# Changing a nanobody against acyl carrier protein

The target is acyl carrier protein from Lactobacillales.

Target sequence: MLPTNTTVEIVSQLLVERFGVDENKVGNDLVFSRDLGADSLDIIEVVMQLEDKFEIRIADDDLENIQTMGDLVRIIDHEVASK

Starting nanobody, numbered sequentially along the chain: ELQLVESGGGLVQAGGSLTVSCAASGFTFSIYGMGWSRQAPGKERELVAAILRGRYTFYADTVKGRFTISRDNAKNTLYLQMNSLKPEDTAMYYCAAGLESPGRQRFTDIDYWGQGTQVTVSG

Modelled complex:
Amino acid sequence: MLPTNTTVEIVSQLLVERFGVDENKVGNDLVFSRDLGADSLDIIEVVMQLEDKFEIRIADDDLENIQTMGDLVRIIDHEVASK
Amino acid sequence: ELQLVESGGGLVQAGGSLTVSCAASGFTFSIYGMGWSRQAPGKERELVAAILRGRYTFYADTVKGRFTISRDNAKNTLYLQMNSLKPEDTAMYYCAAGLESPGRQRFTDIDYWGQGTQVTVSG
């Protein structure tokens, strides 16, 4: 059984791999636009990868509310709990 | 084989509206991200709008609020509604399809392009 915060670990790894950032700089306070230079297409593509990894569906309306890694983690945890 | 055929282009006055369409054949619509790119003379082709997983929409900043992408799965047809058209929207508009698989990380890896339909905005 894996330790807690599996969502945070999975999202962190994806962001490190996709954006080439230092693992020590990734966390729930990370701002996608400011810290990664991510545009709306980047966010959509990250969301699609995470839908596949967690086997969930994230609504298009929820994407407007994603500014930080913490926002994304909360949405994923909600969708996973609702399966 | 998958084919994309655009139509609906033409000449329109600034401030006007136009809808371009893209008919897909030989195509399993649900596994492709669909989009519109445009190319003006002497410029690079640019992504204008996309619809991914049949529901996530993207718009370039230059067209946001004026253009609307949509799809009709029953007709295998992609649409771009263009409102408040400007002379700088003048371009050849191309329908694009990119396979959405786990090995594809970016929509810009386009698998299929249509022949294009010309939109010319005067005034």

Every structure and binding outcome here comes from computation, not from experiment.

## Round 1: F58→L

The starting nanobody is the first incumbent, the design to beat. Its F58, in CDR2, rests against target L41. Is the F58→L variant going to bind worse?

Prediction: Yes, far worse. No reliable bound arrangement emerges. Leucine is also hydrophobic, so the broad aromatic ring is probably what is missed.

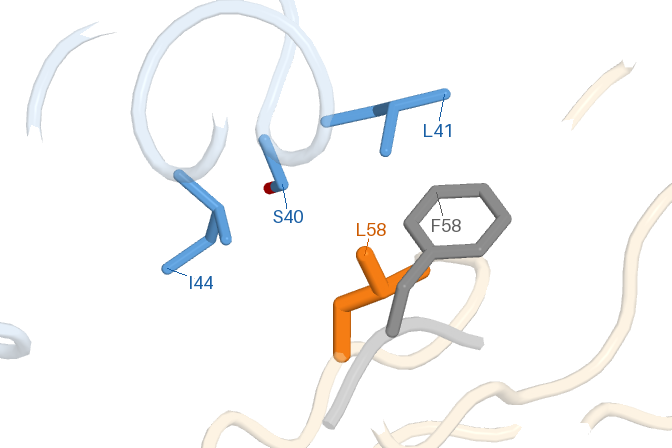
F58→L beside target S40, L41 and I44, with the old side chain gray, the new one orange and target residues blue. Dashes in these pictures mark polar contacts in a single prediction; some don't hold up in repeat predictions, and the text doesn't count them.

## Round 2: R53→N and Q105→R

Binder R53, in CDR2, touches target M48, hydrogen-bonds to its backbone and forms salt bridges with target E51 and D52. The backbone of binder Q105, in CDR3, hydrogen-bonds to target R18. Do R53→N and Q105→R make the association less stable?

Prediction: Yes, it becomes less stable. The new contacts are uncertain. Neutral asparagine cannot form salt bridges, but either change could be responsible.

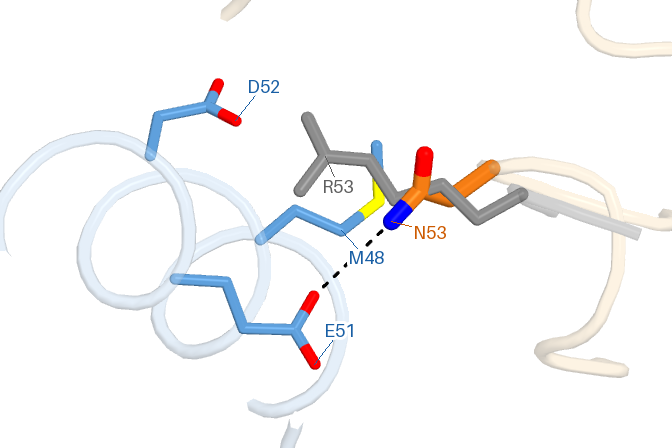
R53→N with target M48, E51 and D52.

## Round 3: Y56→N and F58→P

Binder Y56, in CDR2, nestles among target I44, M48, E51, D60 and L63, hydrogen-bonding to E51 and the backbone of target I58. Binder F58 meets target L41. Up, down or flat: where does binding go after Y56→N and F58→P?

Prediction: Far down. The nanobody has no dependable placement. Removing two rings probably strips away much of the packing, and proline may strain the backbone.

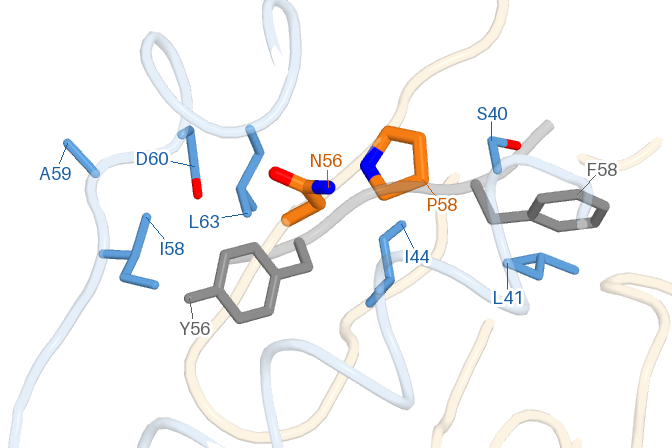
Y56→N and F58→P near target L41, I44, D60 and L63.

## Round 4: Y56→H and F58→P

Y56→H puts a smaller ring where binder Y56 meets target I44, M48 and E51, while F58→P removes the ring beside target L41. Does the pair tighten or loosen the modelled complex?

Prediction: It loosens the complex. No clear binding geometry results. Histidine may preserve some of tyrosine's packing, which would fit a milder loss than with asparagine.

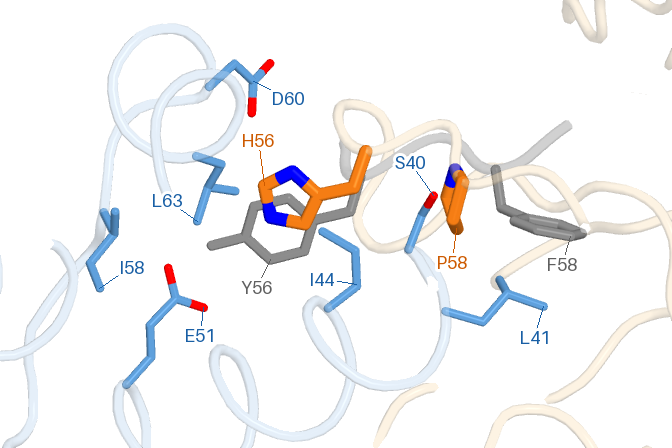
Y56→H and F58→P near target L41, I44, E51 and L63.

## Round 5: F58→Y

F58→Y adds a hydroxyl to the binder ring that leans on target L41. Might this variant be expected to bind more poorly?

Prediction: No, it should bind better, and it becomes the incumbent. Binder Y58 still touches target L41, while binder Q105 loses its hydrogen bond to target R18. Keeping the ring plausibly preserves packing, but the contacts do not explain the gain.

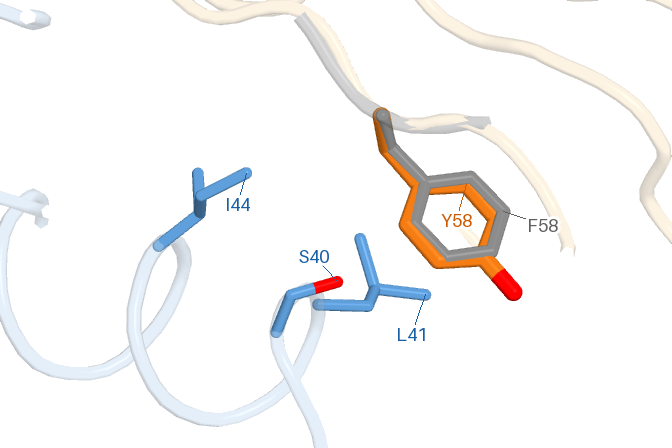
F58→Y with target S40, L41 and I44.

## Round 6: G98→T and Q105→R

In the CDR3 of the incumbent, now carrying Y58, G98 has no lasting target contact and Q105 only grazes target R18, E45, M48 and Q49. After G98→T and Q105→R, does binding go down?

Prediction: No, it stays about level, and the incumbent stands. Binder T98 makes no lasting contact either. The backbone of binder R105 hydrogen-bonds to target R18, with no evident net benefit.

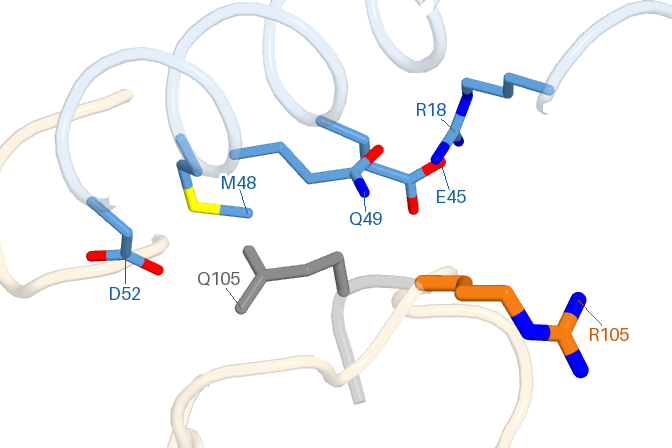
Q105→R with target R18, E45, M48, Q49 and D52.

## Round 7: S101→R and Q105→R

Binder S101, in CDR3, has no consistent partner on the target, and Q105 merely brushes it. Is the variant with S101→R and Q105→R going to bind worse?

Prediction: Yes, worse. Neither arginine settles onto the target, although binder R106 gains contact with target E45. Crowding positive charges into one loop may disturb its shape.

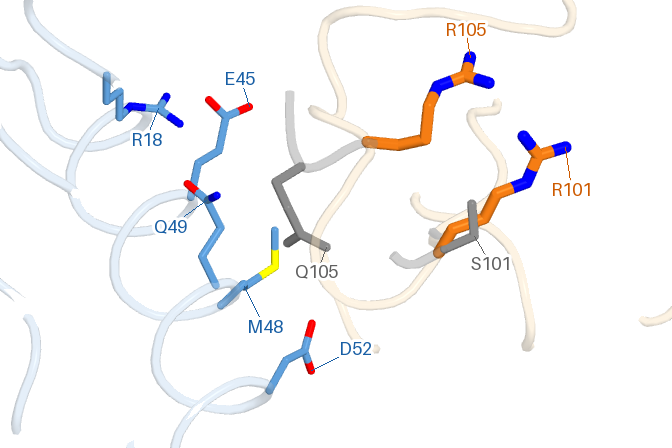
S101→R and Q105→R with target R18, E45 and Q49.

## Round 8: R53→N and Q105→R

These changes return, now alongside Y58. Binder R53 holds target M48, E51 and D52, while Q105 skims the surface. Do R53→N and Q105→R destabilize this association?

Prediction: Yes, stability falls. Binder N53 touches target M48 and hydrogen-bonds to target E51, but R105 finds no stable partner. That hydrogen bond probably cannot replace two salt bridges and the bond to the target's backbone, though the changes are not separated here.

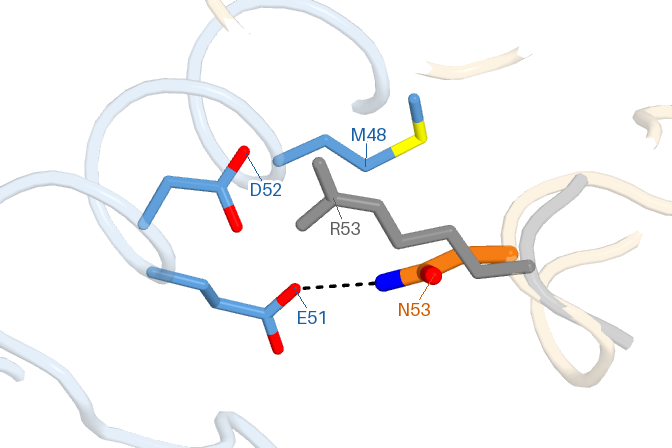
R53→N beside target M48, E51 and D52.

## Round 9: L52→F and Y56→N

Binder L52, in CDR2, lies against target I44 and M48, a hydrophobic patch it shares with binder Y56. Is binding up, down or flat after L52→F and Y56→N?

Prediction: Sharply down. The model cannot place the nanobody reliably. Phenylalanine may crowd the patch, or asparagine may leave it poorly covered.

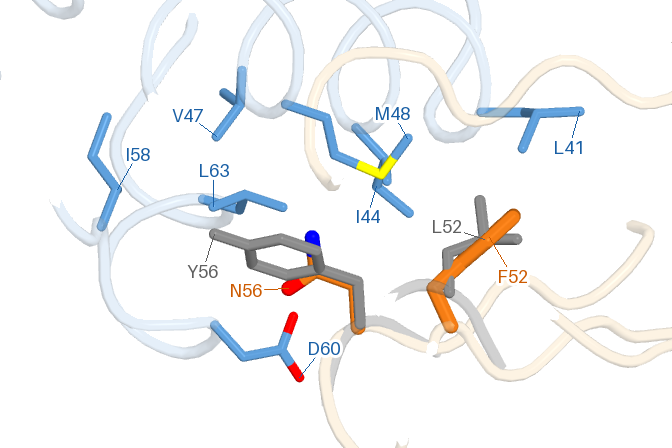
L52→F and Y56→N, overlaid on the incumbent's pose, with target I44, V47, M48 and L63.

## Round 10: Y56→K

Binder Y56 touches acidic target E51 and D60 as well as hydrophobic I44, M48 and L63. Y56→K brings a positive charge among them. In the model, does it tighten or loosen the complex?

Prediction: It loosens the complex greatly. No trustworthy contacts can be assigned. Charge attraction apparently cannot substitute for a rigid ring against this surface.

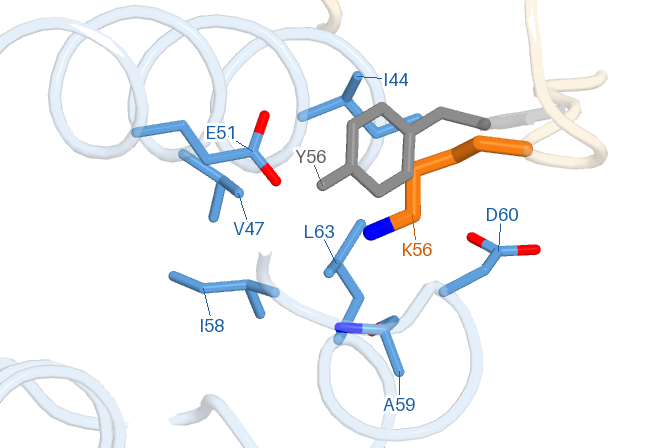
Y56→K, overlaid on the incumbent's pose, with target I44, E51, D60 and L63.

## Round 11: Y56→G and Y58→W

Y56→G deletes the binder side chain lying among target I44, M48 and L63, and Y58→W enlarges the ring on target L41. Should we expect poorer binding?

Prediction: Yes, much poorer. The bound arrangement is unresolved. Losing Y56 could account for this alone, so we learn little about tryptophan at binder position 58.

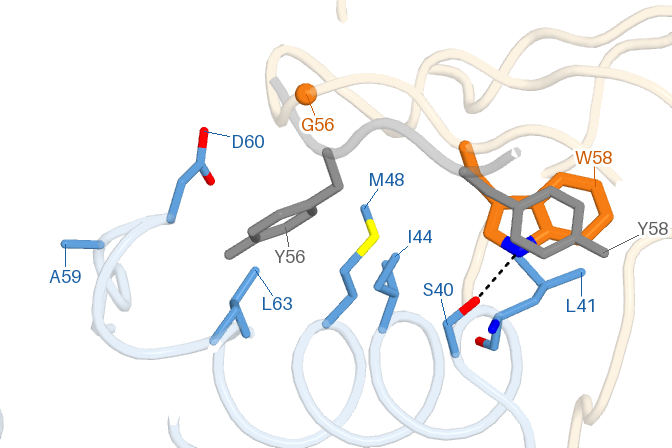
Y56→G and Y58→W near target L41, I44, M48 and L63.

## Round 12: Y56→R

Binder Y56 combines hydrophobic packing with hydrogen bonds to target E51 and I58. Y56→R substitutes a long side chain with a flat, charged tip. Does binding go down?

Prediction: Yes, a long way down. No convincing complex forms in the model. Arginine can donate hydrogen bonds, but probably covers the hydrophobic patch poorly.

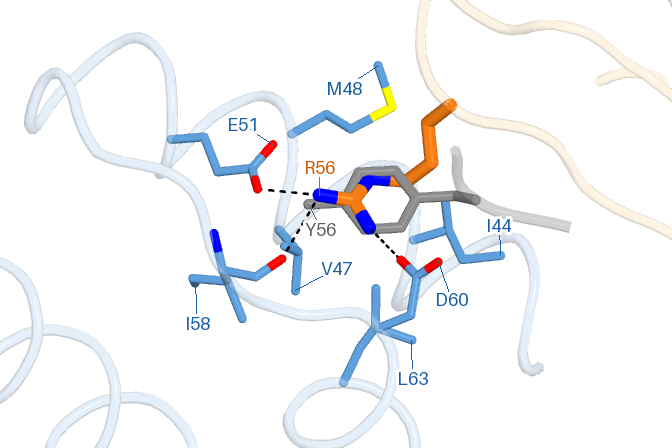
Y56→R with target I44, M48, E51 and D60.

## Round 13: R55→G

Binder R55, in CDR2, forms a salt bridge with target E51 and lies against target R57 despite their like charges. Is the R55→G variant going to bind worse?

Prediction: Yes, far worse. Its position on the target is uncertain. The lost salt bridge and packing likely outweigh any relief from repulsion, and glycine may make the loop floppier.

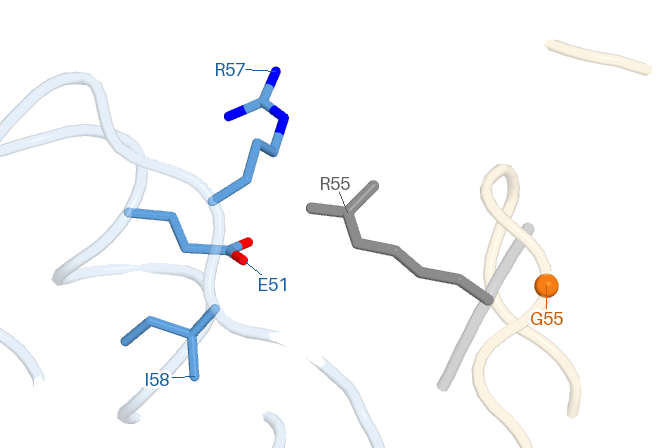
R55→G, overlaid on the incumbent's pose, with target E51, R57 and I58.

## Round 14: R53→N

Binder R53 pairs with target E51 and D52, touches target M48 and hydrogen-bonds to its backbone. Does R53→N alone make the association less stable?

Prediction: Yes, it is less stable. Binder N53 keeps only the packing against target M48. This isolated change suggests that arginine's reach and charge suit the acidic end of this target helix.

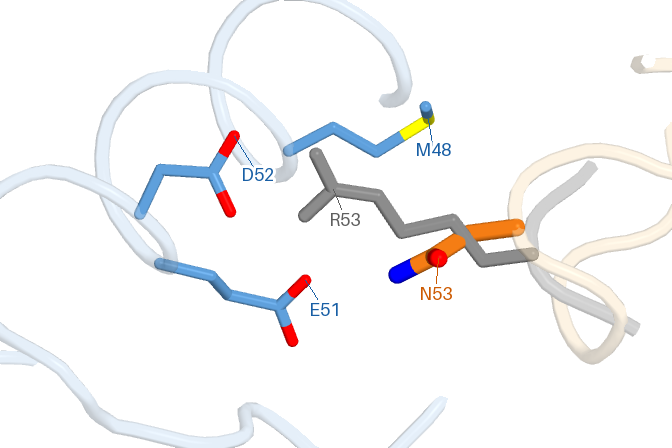
R53→N near target M48, E51 and D52.

## Round 15: Y56→F

Binder Y56 hydrogen-bonds to target E51 and the backbone of target I58. Y56→F keeps its ring and removes its hydroxyl. Does binding move up, move down or stay flat?

Prediction: Down. Binder F56 sits against target I44, V47, M48 and L63, but both hydrogen bonds vanish. Binder R55 gains a bond to the target I58 backbone and a salt bridge with target D60, apparently too little to replace the hydroxyl.

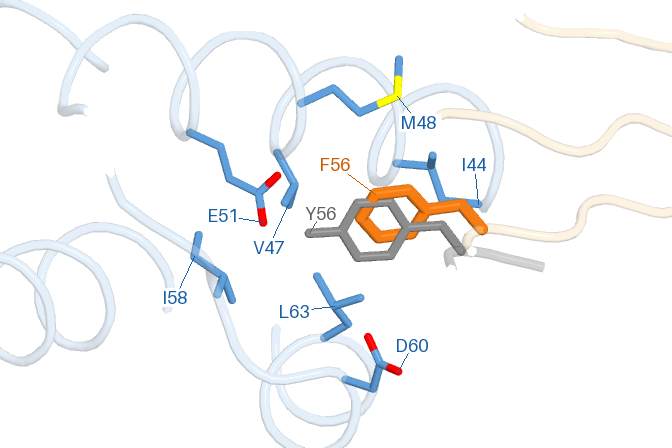
Y56→F with target I44, V47, M48, E51, I58 and L63.

## Round 16: R55→D

Binder R55 sits by negative E51 and positive R57 on the target. R55→D reverses its charge. Does the modelled complex tighten or loosen?

Prediction: It loosens severely. No well-defined binding mode remains. Aspartate could in principle pair with target R57, but it is short and may be repelled by target E51.

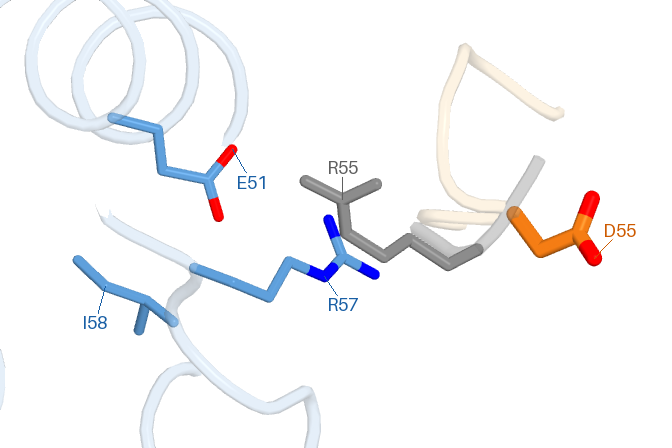
R55→D with target E51, R57 and I58.

## Round 17: R53→K and R106→T

Binder R53 engages target M48, E51 and D52, while binder R106, in CDR3, sits near the like charge of target R18. Might R53→K with R106→T be expected to bind more poorly?

Prediction: Yes, poorer binding is expected. Binder K53 keeps the packing and both salt bridges but lacks the hydrogen bond to the target M48 backbone. Binder T106 gains a backbone hydrogen bond to target E45 as binder F107 loses its own. Either lost bond could matter.

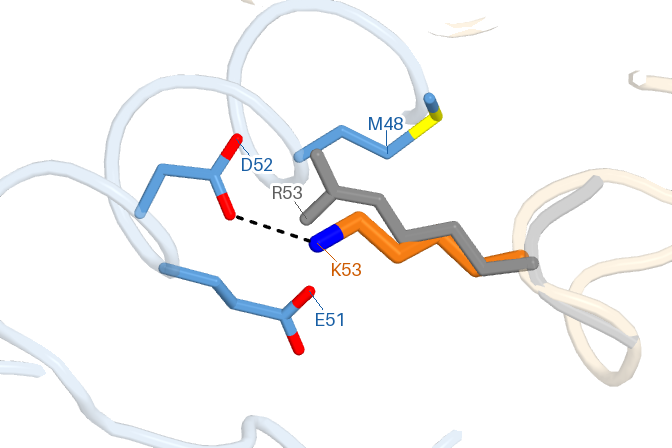
R53→K with target M48, E51 and D52.

## Round 18: F29→S and Q105→R

Binder F29, in CDR1, makes no sustained target contact, and Q105 lightly brushes target R18, E45, M48 and Q49. After F29→S and Q105→R, does binding go down?

Prediction: No, it rises greatly, and this variant becomes the incumbent. Binder S29 has no lasting contact, while R105 touches target Q49 and hydrogen-bonds through its backbone to target R18. Binder Y32 now hydrogen-bonds to target E45 and meets M48, and binder L52 also reaches E45. Binder R53 loses its salt bridge with target E51.

Serine may let CDR1 shift and bring Y32 into play. Q105→R brings no gain in its other pairings, but neither change is tested alone, so neither can claim the credit.

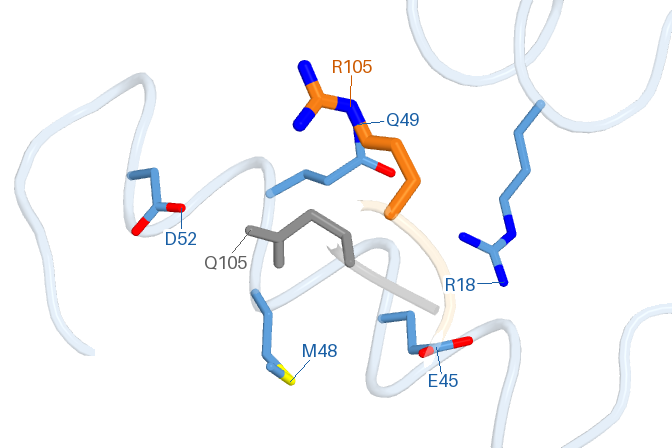
Q105→R beside target R18, E45, M48, Q49 and D52.

## What this target wants from a binder

The best design carries F29→S, F58→Y and Q105→R, and is predicted to bind far better than the start, with a confidently modelled interface.

Final sequence: ELQLVESGGGLVQAGGSLTVSCAASGFTSSIYGMGWSRQAPGKERELVAAILRGRYTYYADTVKGRFTISRDNAKNTLYLQMNSLKPEDTAMYYCAAGLESPGRRRFTDIDYWGQGTQVTVSG

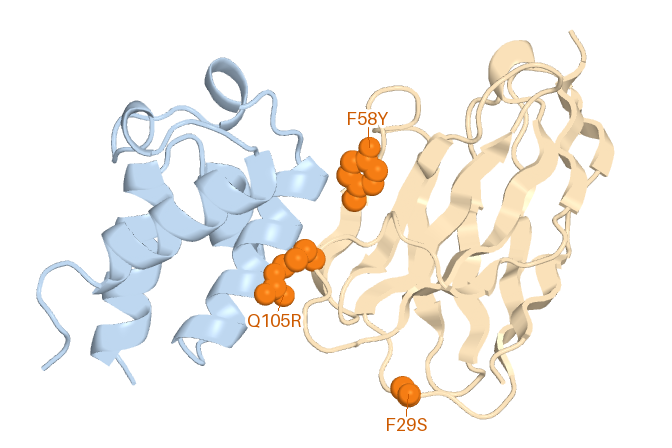
The whole final complex, with the target pale blue, the binder pale orange and side chains that differ from the start as orange spheres.

The predictions favor a CDR2 that covers the target's hydrophobic patch and pairs with the acidic residues beside it. Binder position 56 does best as tyrosine, with its ring on target I44, M48 and L63 and hydrogen bonds to target E51 and I58. Binder position 58 favors an aromatic ring on target L41, tyrosine over phenylalanine. Arginines suit binder positions 53 and 55, facing target D52 and E51.

Binder Y32, L52 and F107 add contacts around target E45, and S29 with R105 is favored as a pair. The predictions argue against replacing binder Y56, putting leucine at 58, removing the positive charge at 53 or 55, and adding arginines at 101 and 105 together.